# Side-chain substitutions in a nanobody designed against a tetratricopeptide repeat protein

The target is a tetratricopeptide repeat protein from Alphaproteobacteria.

Target sequence: MIKHKSEPIISHNSWDALMVLAFFLIDAQRVEKALSILKGMHHINDQDEQVHKLLAYGHFQNGDAAQCLSHIDQFYKLIDDKQAIDGLEILRARALALQGDLQKAQDILERINKG

Starting nanobody, numbered sequentially along the chain: QVQLQESGGGLVQAGGSLTLSCAVSGLPLLGSPMGWFRQAPGKEREFVAAIVVLFGDTYYTDSVKGRFTISRDNAKNTVFLQMNSLKPEDTAVYYCAARNSLSIKYLRRAGYYDYWGQGTQVTVSS

The predicted pose of the binder on its target:
Amino acid sequence: MIKHKSEPIISHNSWDALMVLAFFLIDAQRVEKALSILKGMHHINDQDEQVHKLLAYGHFQNGDAAQCLSHIDQFYKLIDDKQAIDGLEILRARALALQGDLQKAQDILERINKG
Amino acid sequence: QVQLQESGGGLVQAGGSLTLSCAVSGLPLLGSPMGWFRQAPGKEREFVAAIVVLFGDTYYTDSVKGRFTISRDNAKNTVFLQMNSLKPEDTAVYYCAARNSLSIKYLRRAGYYDYWGQGTQVTVSS
Repeated sequence: MIKHKSEPIISHNSWDALMVLAFFLIDAQRVEKALSILKGMHHINDQDEQVHKLLAYGHFQNGDAAQCLSHIDQFYKLIDDKQAIDGLEILRARALALQGDLQKAQDILERINKG
Repeated sequence: QVQLQESGGGLVQAGGSLTLSCAVSGLPLLGSPMGWFRQAPGKEREFVAAIVVLFGDTYYTDSVKGRFTISRDNAKNTVFLQMNSLKPEDTAVYYCAARNSLSIKYLRRAGYYDYWGQGTQVTVSS
């Protein structure tokens, strides 16, 4: 039995500020600090789709393709929109290539290019 | 206090182009999703496009994809909607909207947005 409260421990403004900080840390190639922040946020609330997106980027940058792919899948499960997002599908292709799944990676990129 | 002001609407021939602008004050654009909605006479307000400024992601309703482009000028705190290949069906009042959150879970839903401009009329003649 899982007991989770949906009440925020951190205000929305502070929560969003932590995501912005994690984004800039990923951009600055400080991925270990970014992942530390994001994993803490994820422990508090595992239903934030933007935290999943940042975790996917951070894990890819850290060489963990499996975690990248898992977080991409969770992102799509959490949004109300079924449309593929090109940037995130490119990330998926890169993670698949990192795992050696080159045909799957190429199939994704061909779909994006065909529009 | 957050304020959003649209501009750039007007009358244009079918096939033509217009650029809408949304000037934002009181809200940091870097963190907040911004969207464009439109409302034709007798119809409900509908989603057109959105941008998550910090991440650069853009979202479009199917009927405008490939014709409209949402973008941002960070220096001017301004969000743009470039509308090309306009059709009479694009005739509507266009509204700029902003969220007080980075979440995109319900990005296409008007009720998900906290702040709204007053709207600018776009009329596309056949």

Every structure and every effect described here comes from computational prediction rather than measurement.

## The CDR2 patch and the central CDR3 contacts

The first trial makes three substitutions in the starting design, which serves as the reference until a variant improves on it: L54W, K105S and R108S. Binder L54, in CDR2, rests against target V20, F23 and F24. In CDR3, K105 lies on target L78 and uses its backbone to hydrogen-bond with target E49 and D80, while R108 forms a salt bridge with target D81 and a hydrogen bond with target Q83. Predicted binding is far weaker. The variant cannot be placed reliably on the target, so its contacts are unknown. A crowded tryptophan or the loss of the long basic side chains could each be responsible.

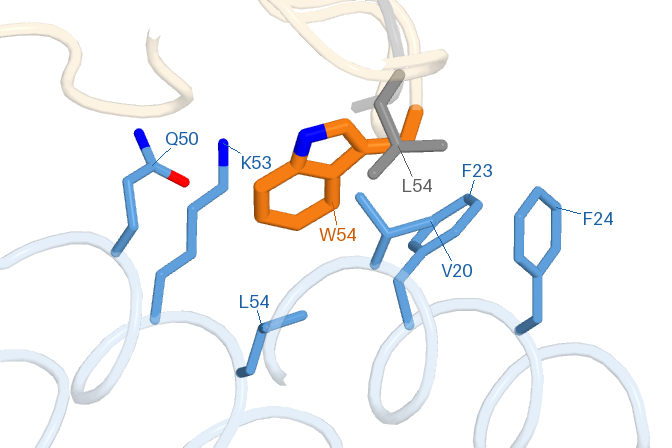
L54W near target V20, F23 and F24, with the old side chain in gray, the new one in orange and target residues in blue. Throughout, dashed lines are the polar contacts of just the one model drawn; the discussion ignores those that don't recur across predictions.

The second trial, L102N, replaces a CDR3 leucine that lies against target D16 and M19 and whose backbone hydrogen-bonds to target Q50. Predicted affinity is essentially unchanged, and the reference keeps leucine. Asparagine preserves these contacts and adds a hydrogen bond to D16, while binder D57 comes to touch target I85. The polar gain may simply offset the loss of hydrophobic surface.

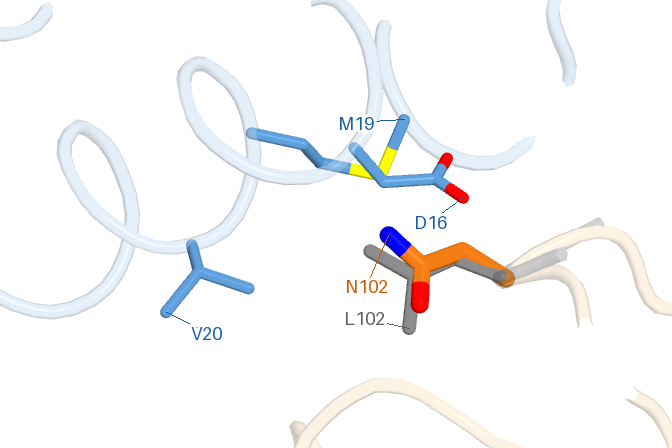
L102N beside target D16, M19 and V20.

Trial 3 combines S101T, S103V and Y106L. In the reference, S101 only grazes target D16, S103 hydrogen-bonds to target E49, and Y106 leans on target D80. Computed binding goes down sharply, and no dependable bound arrangement emerges. Valine lacks the hydroxyl that serine offers to E49, which is a plausible cost, although the effects of the three changes cannot be separated.

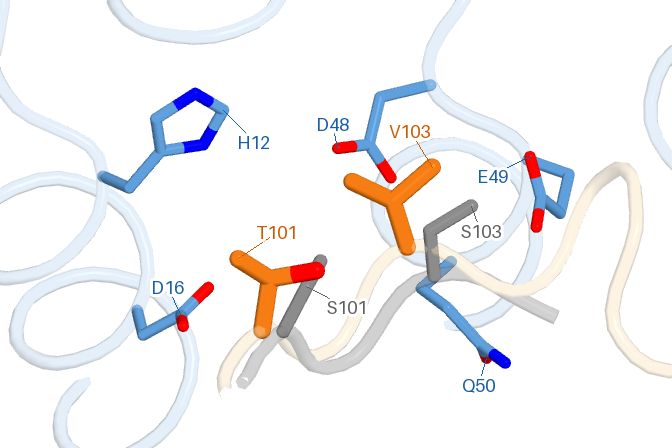
S103V and S101T, with target H12, D16, E49 and Q50.

In trial 4, I104R alters an isoleucine that sits against target E49 and F75 and makes a backbone hydrogen bond to E49. The variant is expected to be a much weaker binder, and its position on the target is too uncertain to assign contacts. Despite the nearby glutamate, this site probably needs a compact nonpolar group, since partly burying a long charged side chain beside a phenylalanine strips it of water.

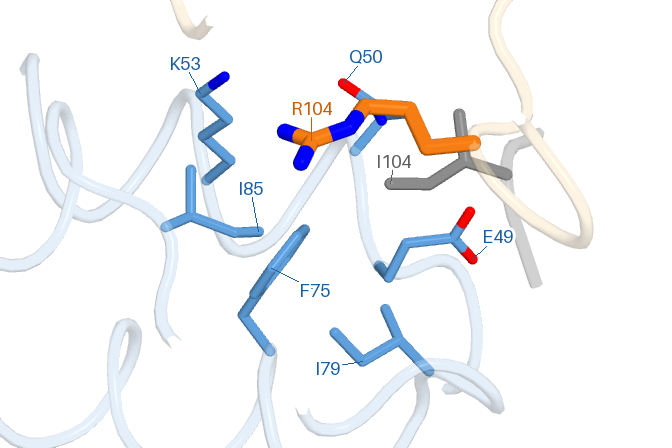
I104R among target E49, K53, F75 and I79.

## The flanks of the CDR3 contact

Trial 5 tests S101R, at the serine that makes only glancing contact with target D16. Predicted affinity increases, and this variant becomes the reference. The arginine lies along target H12 and D16, hydrogen-bonding to the histidine and forming a salt bridge with the aspartate. Its length and positive charge likely let it engage a patch that serine hardly reaches. Elsewhere, binder D57 meets target I85, and the backbone of binder framework residue Y60 hydrogen-bonds to target Q83.

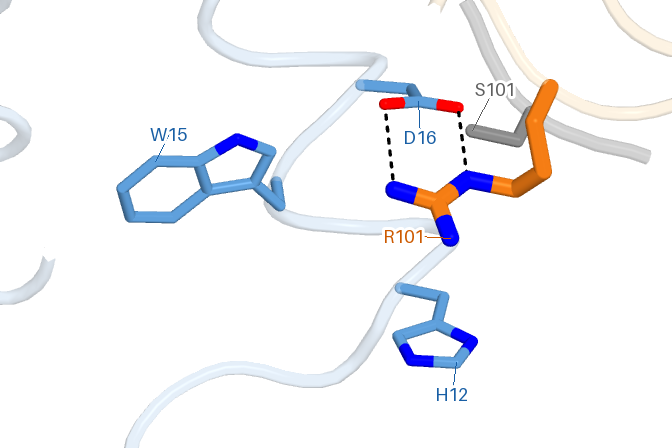
S101R next to target H12, W15 and D16.

Trial 6 introduces R109M, replacing a CDR3 arginine that forms a salt bridge with target D80. Computed binding stays about level, so the substitution is not retained. Methionine finds no lasting partner, binder K105 and Y106 also let go of D80, and the bond from binder Y60 to target Q83 disappears. K105 instead lies against target E49 and hydrogen-bonds to the backbone of target Q47. Either the D80 contacts contribute little or this rearrangement compensates for them.

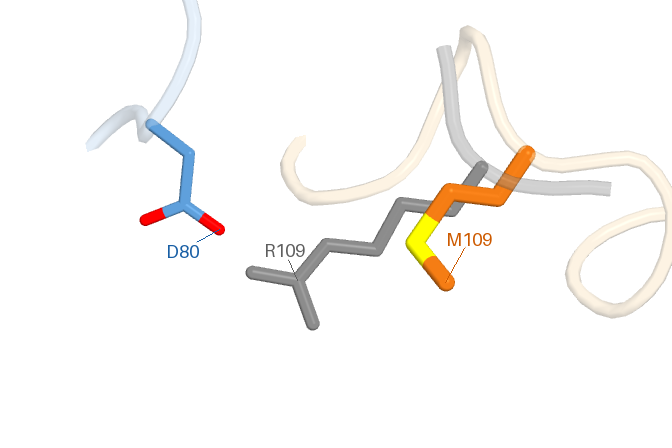
R109M and target D80.

Trial 7 makes the substitution L102F. The leucine touches target D16 and M19, and in the current reference its backbone hydrogen-bonds to target D16 and Q50. This variant is predicted to bind worse. Phenylalanine keeps the side-chain contacts and extends to target V20, but the backbone bond to D16 is lost, as is the one from binder Y60 to target Q83. Given that the smaller asparagine is tolerated, the ring may be bulky enough to displace the loop.

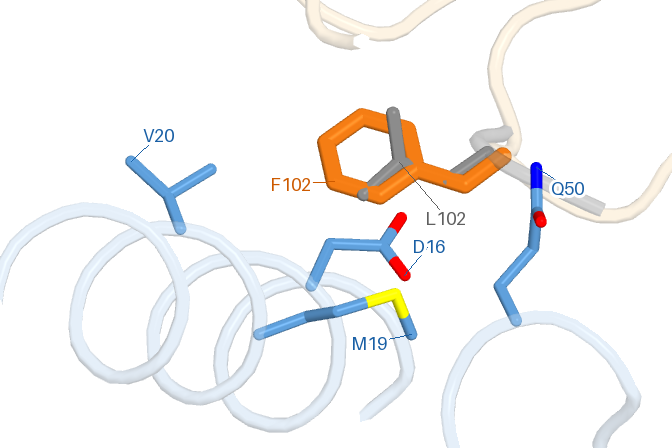
L102F with target D16, M19, V20 and Q50.

In trial 8, Y106G removes the CDR3 aromatic ring that rests on target D80. Predicted binding is stronger, and G106 joins R101 in the reference. Glycine has no persistent contact of its own. Its neighbor K105 exchanges its backbone bond with target D80 for a hydrogen bond to the backbone of target Q47 and contact with target E49, while binder I104 parts from target F75. The contacts alone do not explain the gain, because K105 shifts similarly with R109M. Glycine may allow the loop a less strained conformation.

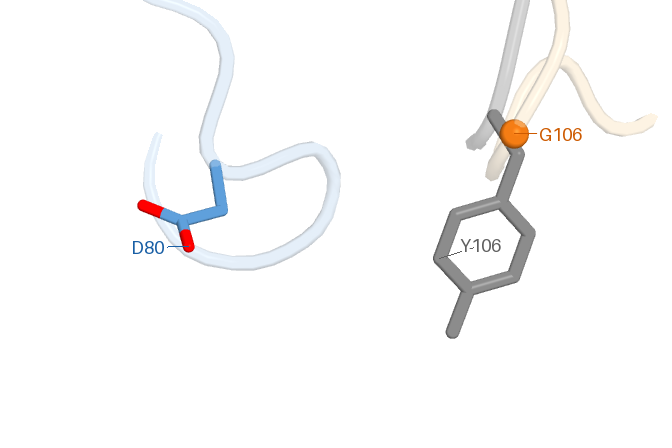
Y106G beside target D80.

Trial 9 brings together R99K, R101T and I104V. Binder R99 has no consistent partner, R101 engages target H12 and D16, and I104 now lies against target E49 and I79, with its backbone bonded to E49. Predicted affinity decreases, and none of the three is adopted. K99 likewise makes no stable contact. T101 hydrogen-bonds to D16 but gives up the salt bridge and H12, and V104 holds E49 but not I79. Loss of the arginine's interactions is a likely cause, though this trial does not isolate it.

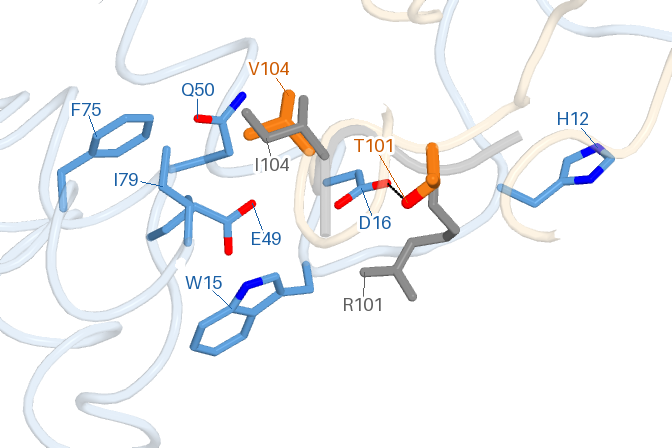
I104V and R101T, with target H12, D16, E49, F75 and I79.

## Nonpolar contacts of CDR3 and CDR2

Trial 10, I104K, changes only the isoleucine lying against target E49 and I79. The variant is predicted to bind far worse, and the modelled complex is too uncertain to interpret. Lysine thus behaves as arginine does, supporting the inference that a long, positively charged side chain is unsuited to the surface around target F75 and I79.

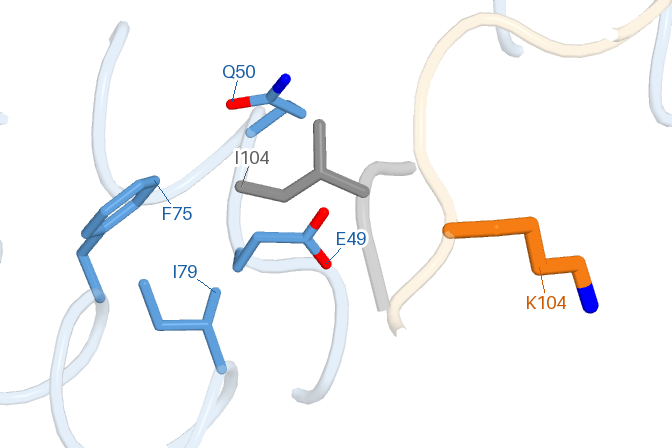
I104K, with the variant overlaid on the earlier design's pose, near target E49, Q50, F75 and I79.

In trial 11, L54V shortens the CDR2 leucine, which in this reference touches target V20 and F23. There is no appreciable change in predicted affinity, and leucine stays. Valine contacts target V20 and F24, trading one aromatic neighbor for another. Binder I104 also regains target F75, while binder D57 loses target I85. The patch appears to accept either of these aliphatic side chains.

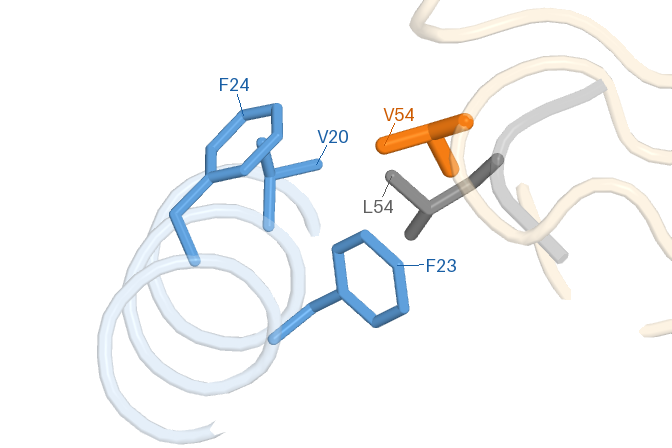
L54V against target V20, F23 and F24.

## Around target D16 and E49

Trial 12, R101S, restores the original serine in place of the arginine that engages target H12 and D16. Computed binding goes down. Serine again only brushes D16, and renewed contact between binder I104 and target F75 does not make up the difference. The reversal shows that the predicted advantage of arginine persists with glycine at binder position 106.

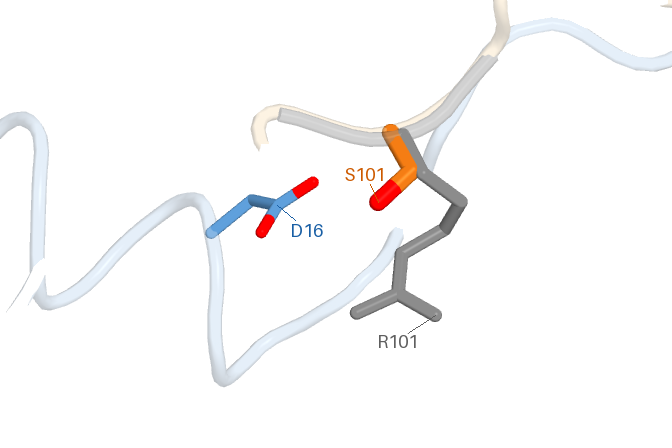
R101S beside target D16, with the old binder overlaid on the new pose.

Trial 13 applies S103K to the serine that hydrogen-bonds with target E49. The result is expected to be a weaker binder, so serine is kept. Lysine forms salt bridges with target D48 and E49, and binder I104 gains contact with target Q50 and F75. Binder K105, however, loses its bond to target Q47 and its packing against target E49 and L78, gaining only a backbone bond to E49. The new charge pairs seem to come at the expense of the neighboring residue's fit.

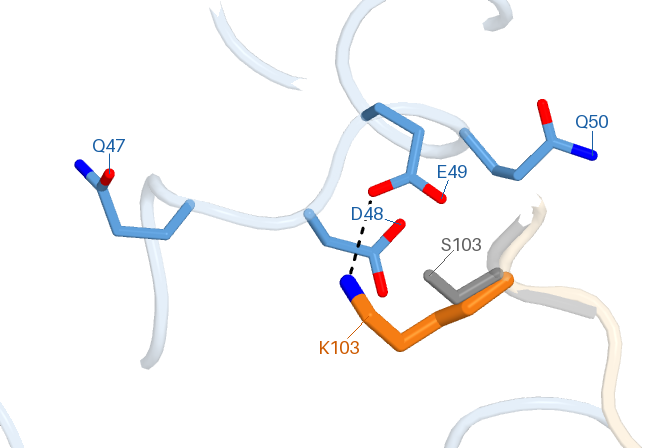
S103K among target Q47, D48, E49 and Q50.

Trial 14 changes each CDR, with L30P, Y59T and I104L. Beforehand, L30 touches target F24, Y59 rests on target I85, and I104 contacts target E49 and I79. Predicted affinity decreases steeply. P30 merely skims target V20, and T59 scarcely reaches target Q83, while L104 keeps E49 and exchanges I79 for target Q50 and F75. Binder L29 and G106 pick up target D16 and D80, respectively, but binder L54 loses target V20 and binder F55 loses target Q50. Poorer packing by CDR1 and CDR2 could account for the decline, so leucine at 104 cannot be judged separately.

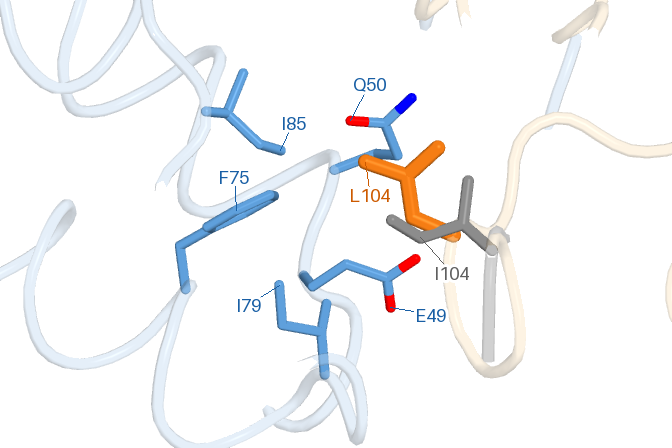
I104L with target E49, Q50, F75, I79 and I85.

In trial 15, R101E reverses the charge of the residue that hydrogen-bonds to target H12 and pairs with target D16. Predicted binding is weaker. Glutamate still touches H12, and binder I104 reaches target F75, but the hydrogen bond and salt bridge are gone. An acidic side chain cannot supply the complementary charge and is probably repelled by the aspartate.

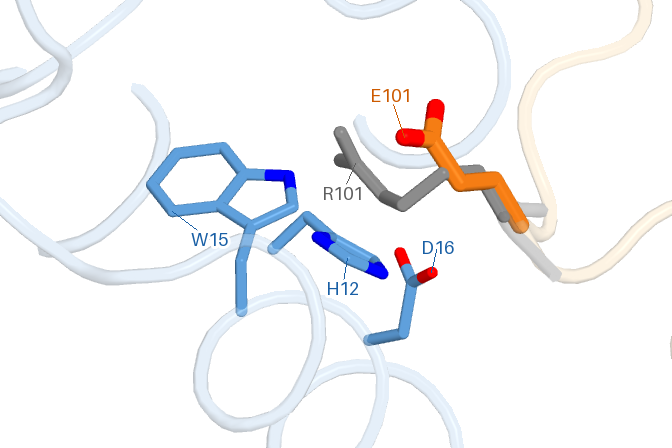
R101E near target H12, W15 and D16.

Trial 16 combines P28N and P33I in CDR1 with I104V in CDR3. Neither proline has a sustained contact with the target, whereas I104 lies against target E49 and I79 and bonds to E49 through its backbone. Computed binding goes up, and all three substitutions enter the reference. N28 and I33 make no regular contact either, and V104 reproduces the contacts of isoleucine, so the interface offers no direct explanation. Replacing the prolines may alter how CDR1 supports the other loops. Because valine also appears in trial 9, with the opposite outcome, its own contribution remains unresolved.

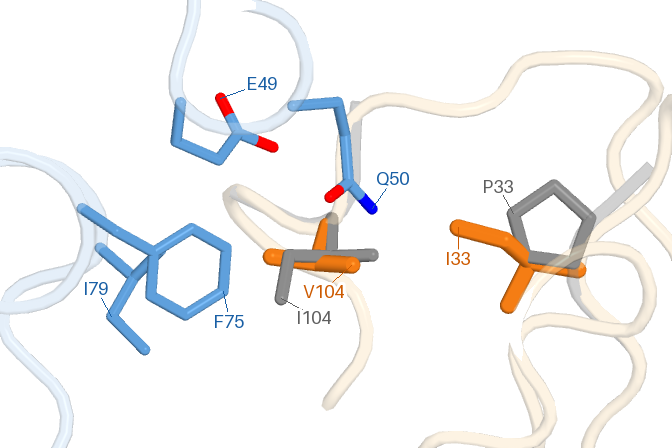
I104V and P33I, with target E49, Q50, F75 and I79.

Trial 17 alters consecutive CDR3 residues through N100K, R101T and L102I. N100 lightly touches target D16, R101 engages target H12 and D16, and L102 rests on target D16 and M19, with backbone bonds to target D16 and Q50. The variant is predicted to bind much worse and is set aside. K100 and T101 only graze D16, while I102 retains the packing and extends it to Q50 but loses the backbone bond to D16. Trials 7 and 12 suggest that losing this bond and the arginine could both contribute.

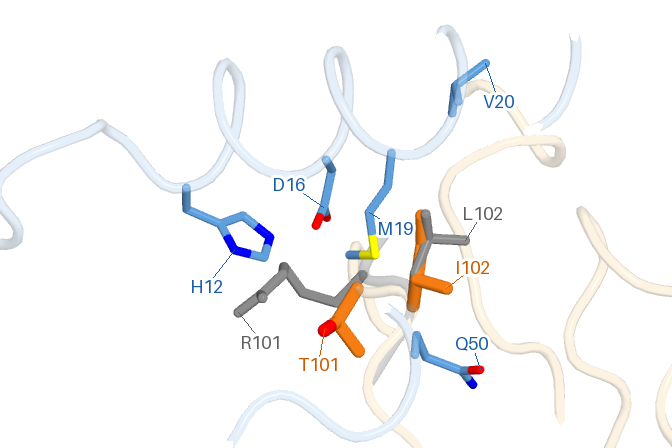
L102I and R101T, with target H12, D16, M19 and Q50.

## The interface as a whole

The best design is the variant from trial 16, which carries P28N, P33I, S101R, I104V and Y106G. Its predicted binding is far stronger than that of the starting nanobody, and its interface is modelled with confidence.

Final sequence: QVQLQESGGGLVQAGGSLTLSCAVSGLNLLGSIMGWFRQAPGKEREFVAAIVVLFGDTYYTDSVKGRFTISRDNAKNTVFLQMNSLKPEDTAVYYCAARNRLSVKGLRRAGYYDYWGQGTQVTVSS

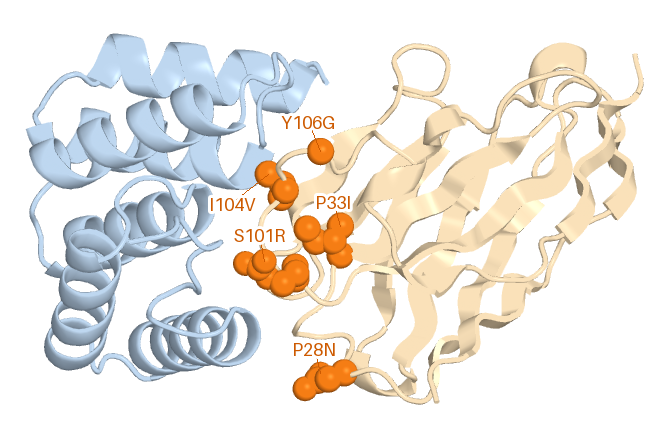
The final complex, with the target in pale blue, the binder in pale orange and the side chains that differ from the start as orange spheres.

In CDR3, the predictions favor arginine at binder position 101, where it reaches target H12 and D16 and outperforms serine and glutamate. They favor a medium-sized residue at 102, leucine or asparagine, against target D16 and M19, and a small hydrogen-bonding serine at 103 for target E49. Position 104 is best served by isoleucine or valine near target F75 and I79, and glycine is preferred to tyrosine at 106. Binder K105 contacts target Q47, E49 and L78, and binder R108 engages target D81 and Q83, although neither is tested alone. The salt bridge from binder R109 to target D80 appears dispensable.

CDR2 supplies much of the modelled hydrophobic contact. Binder position 54 accepts leucine or valine against the target patch of V20, F23 and F24. Binder F55 lies on target F23, Q50, K53 and L54, binder D57 pairs with target K53, and binder Y59 covers target I85, while the backbone on either side of Y59 bonds to target Q83. The best design retains these side chains, though their individual worth is not established.

The predictions disfavor arginine or lysine at binder position 104 most clearly among the single substitutions, followed by lysine at 103, phenylalanine at 102 and loss of the arginine at 101. An acidic target residue nearby is therefore not enough reason to add a positive charge. The predictions favor one where it reaches its partner while leaving the neighboring backbone bonds and nonpolar packing intact.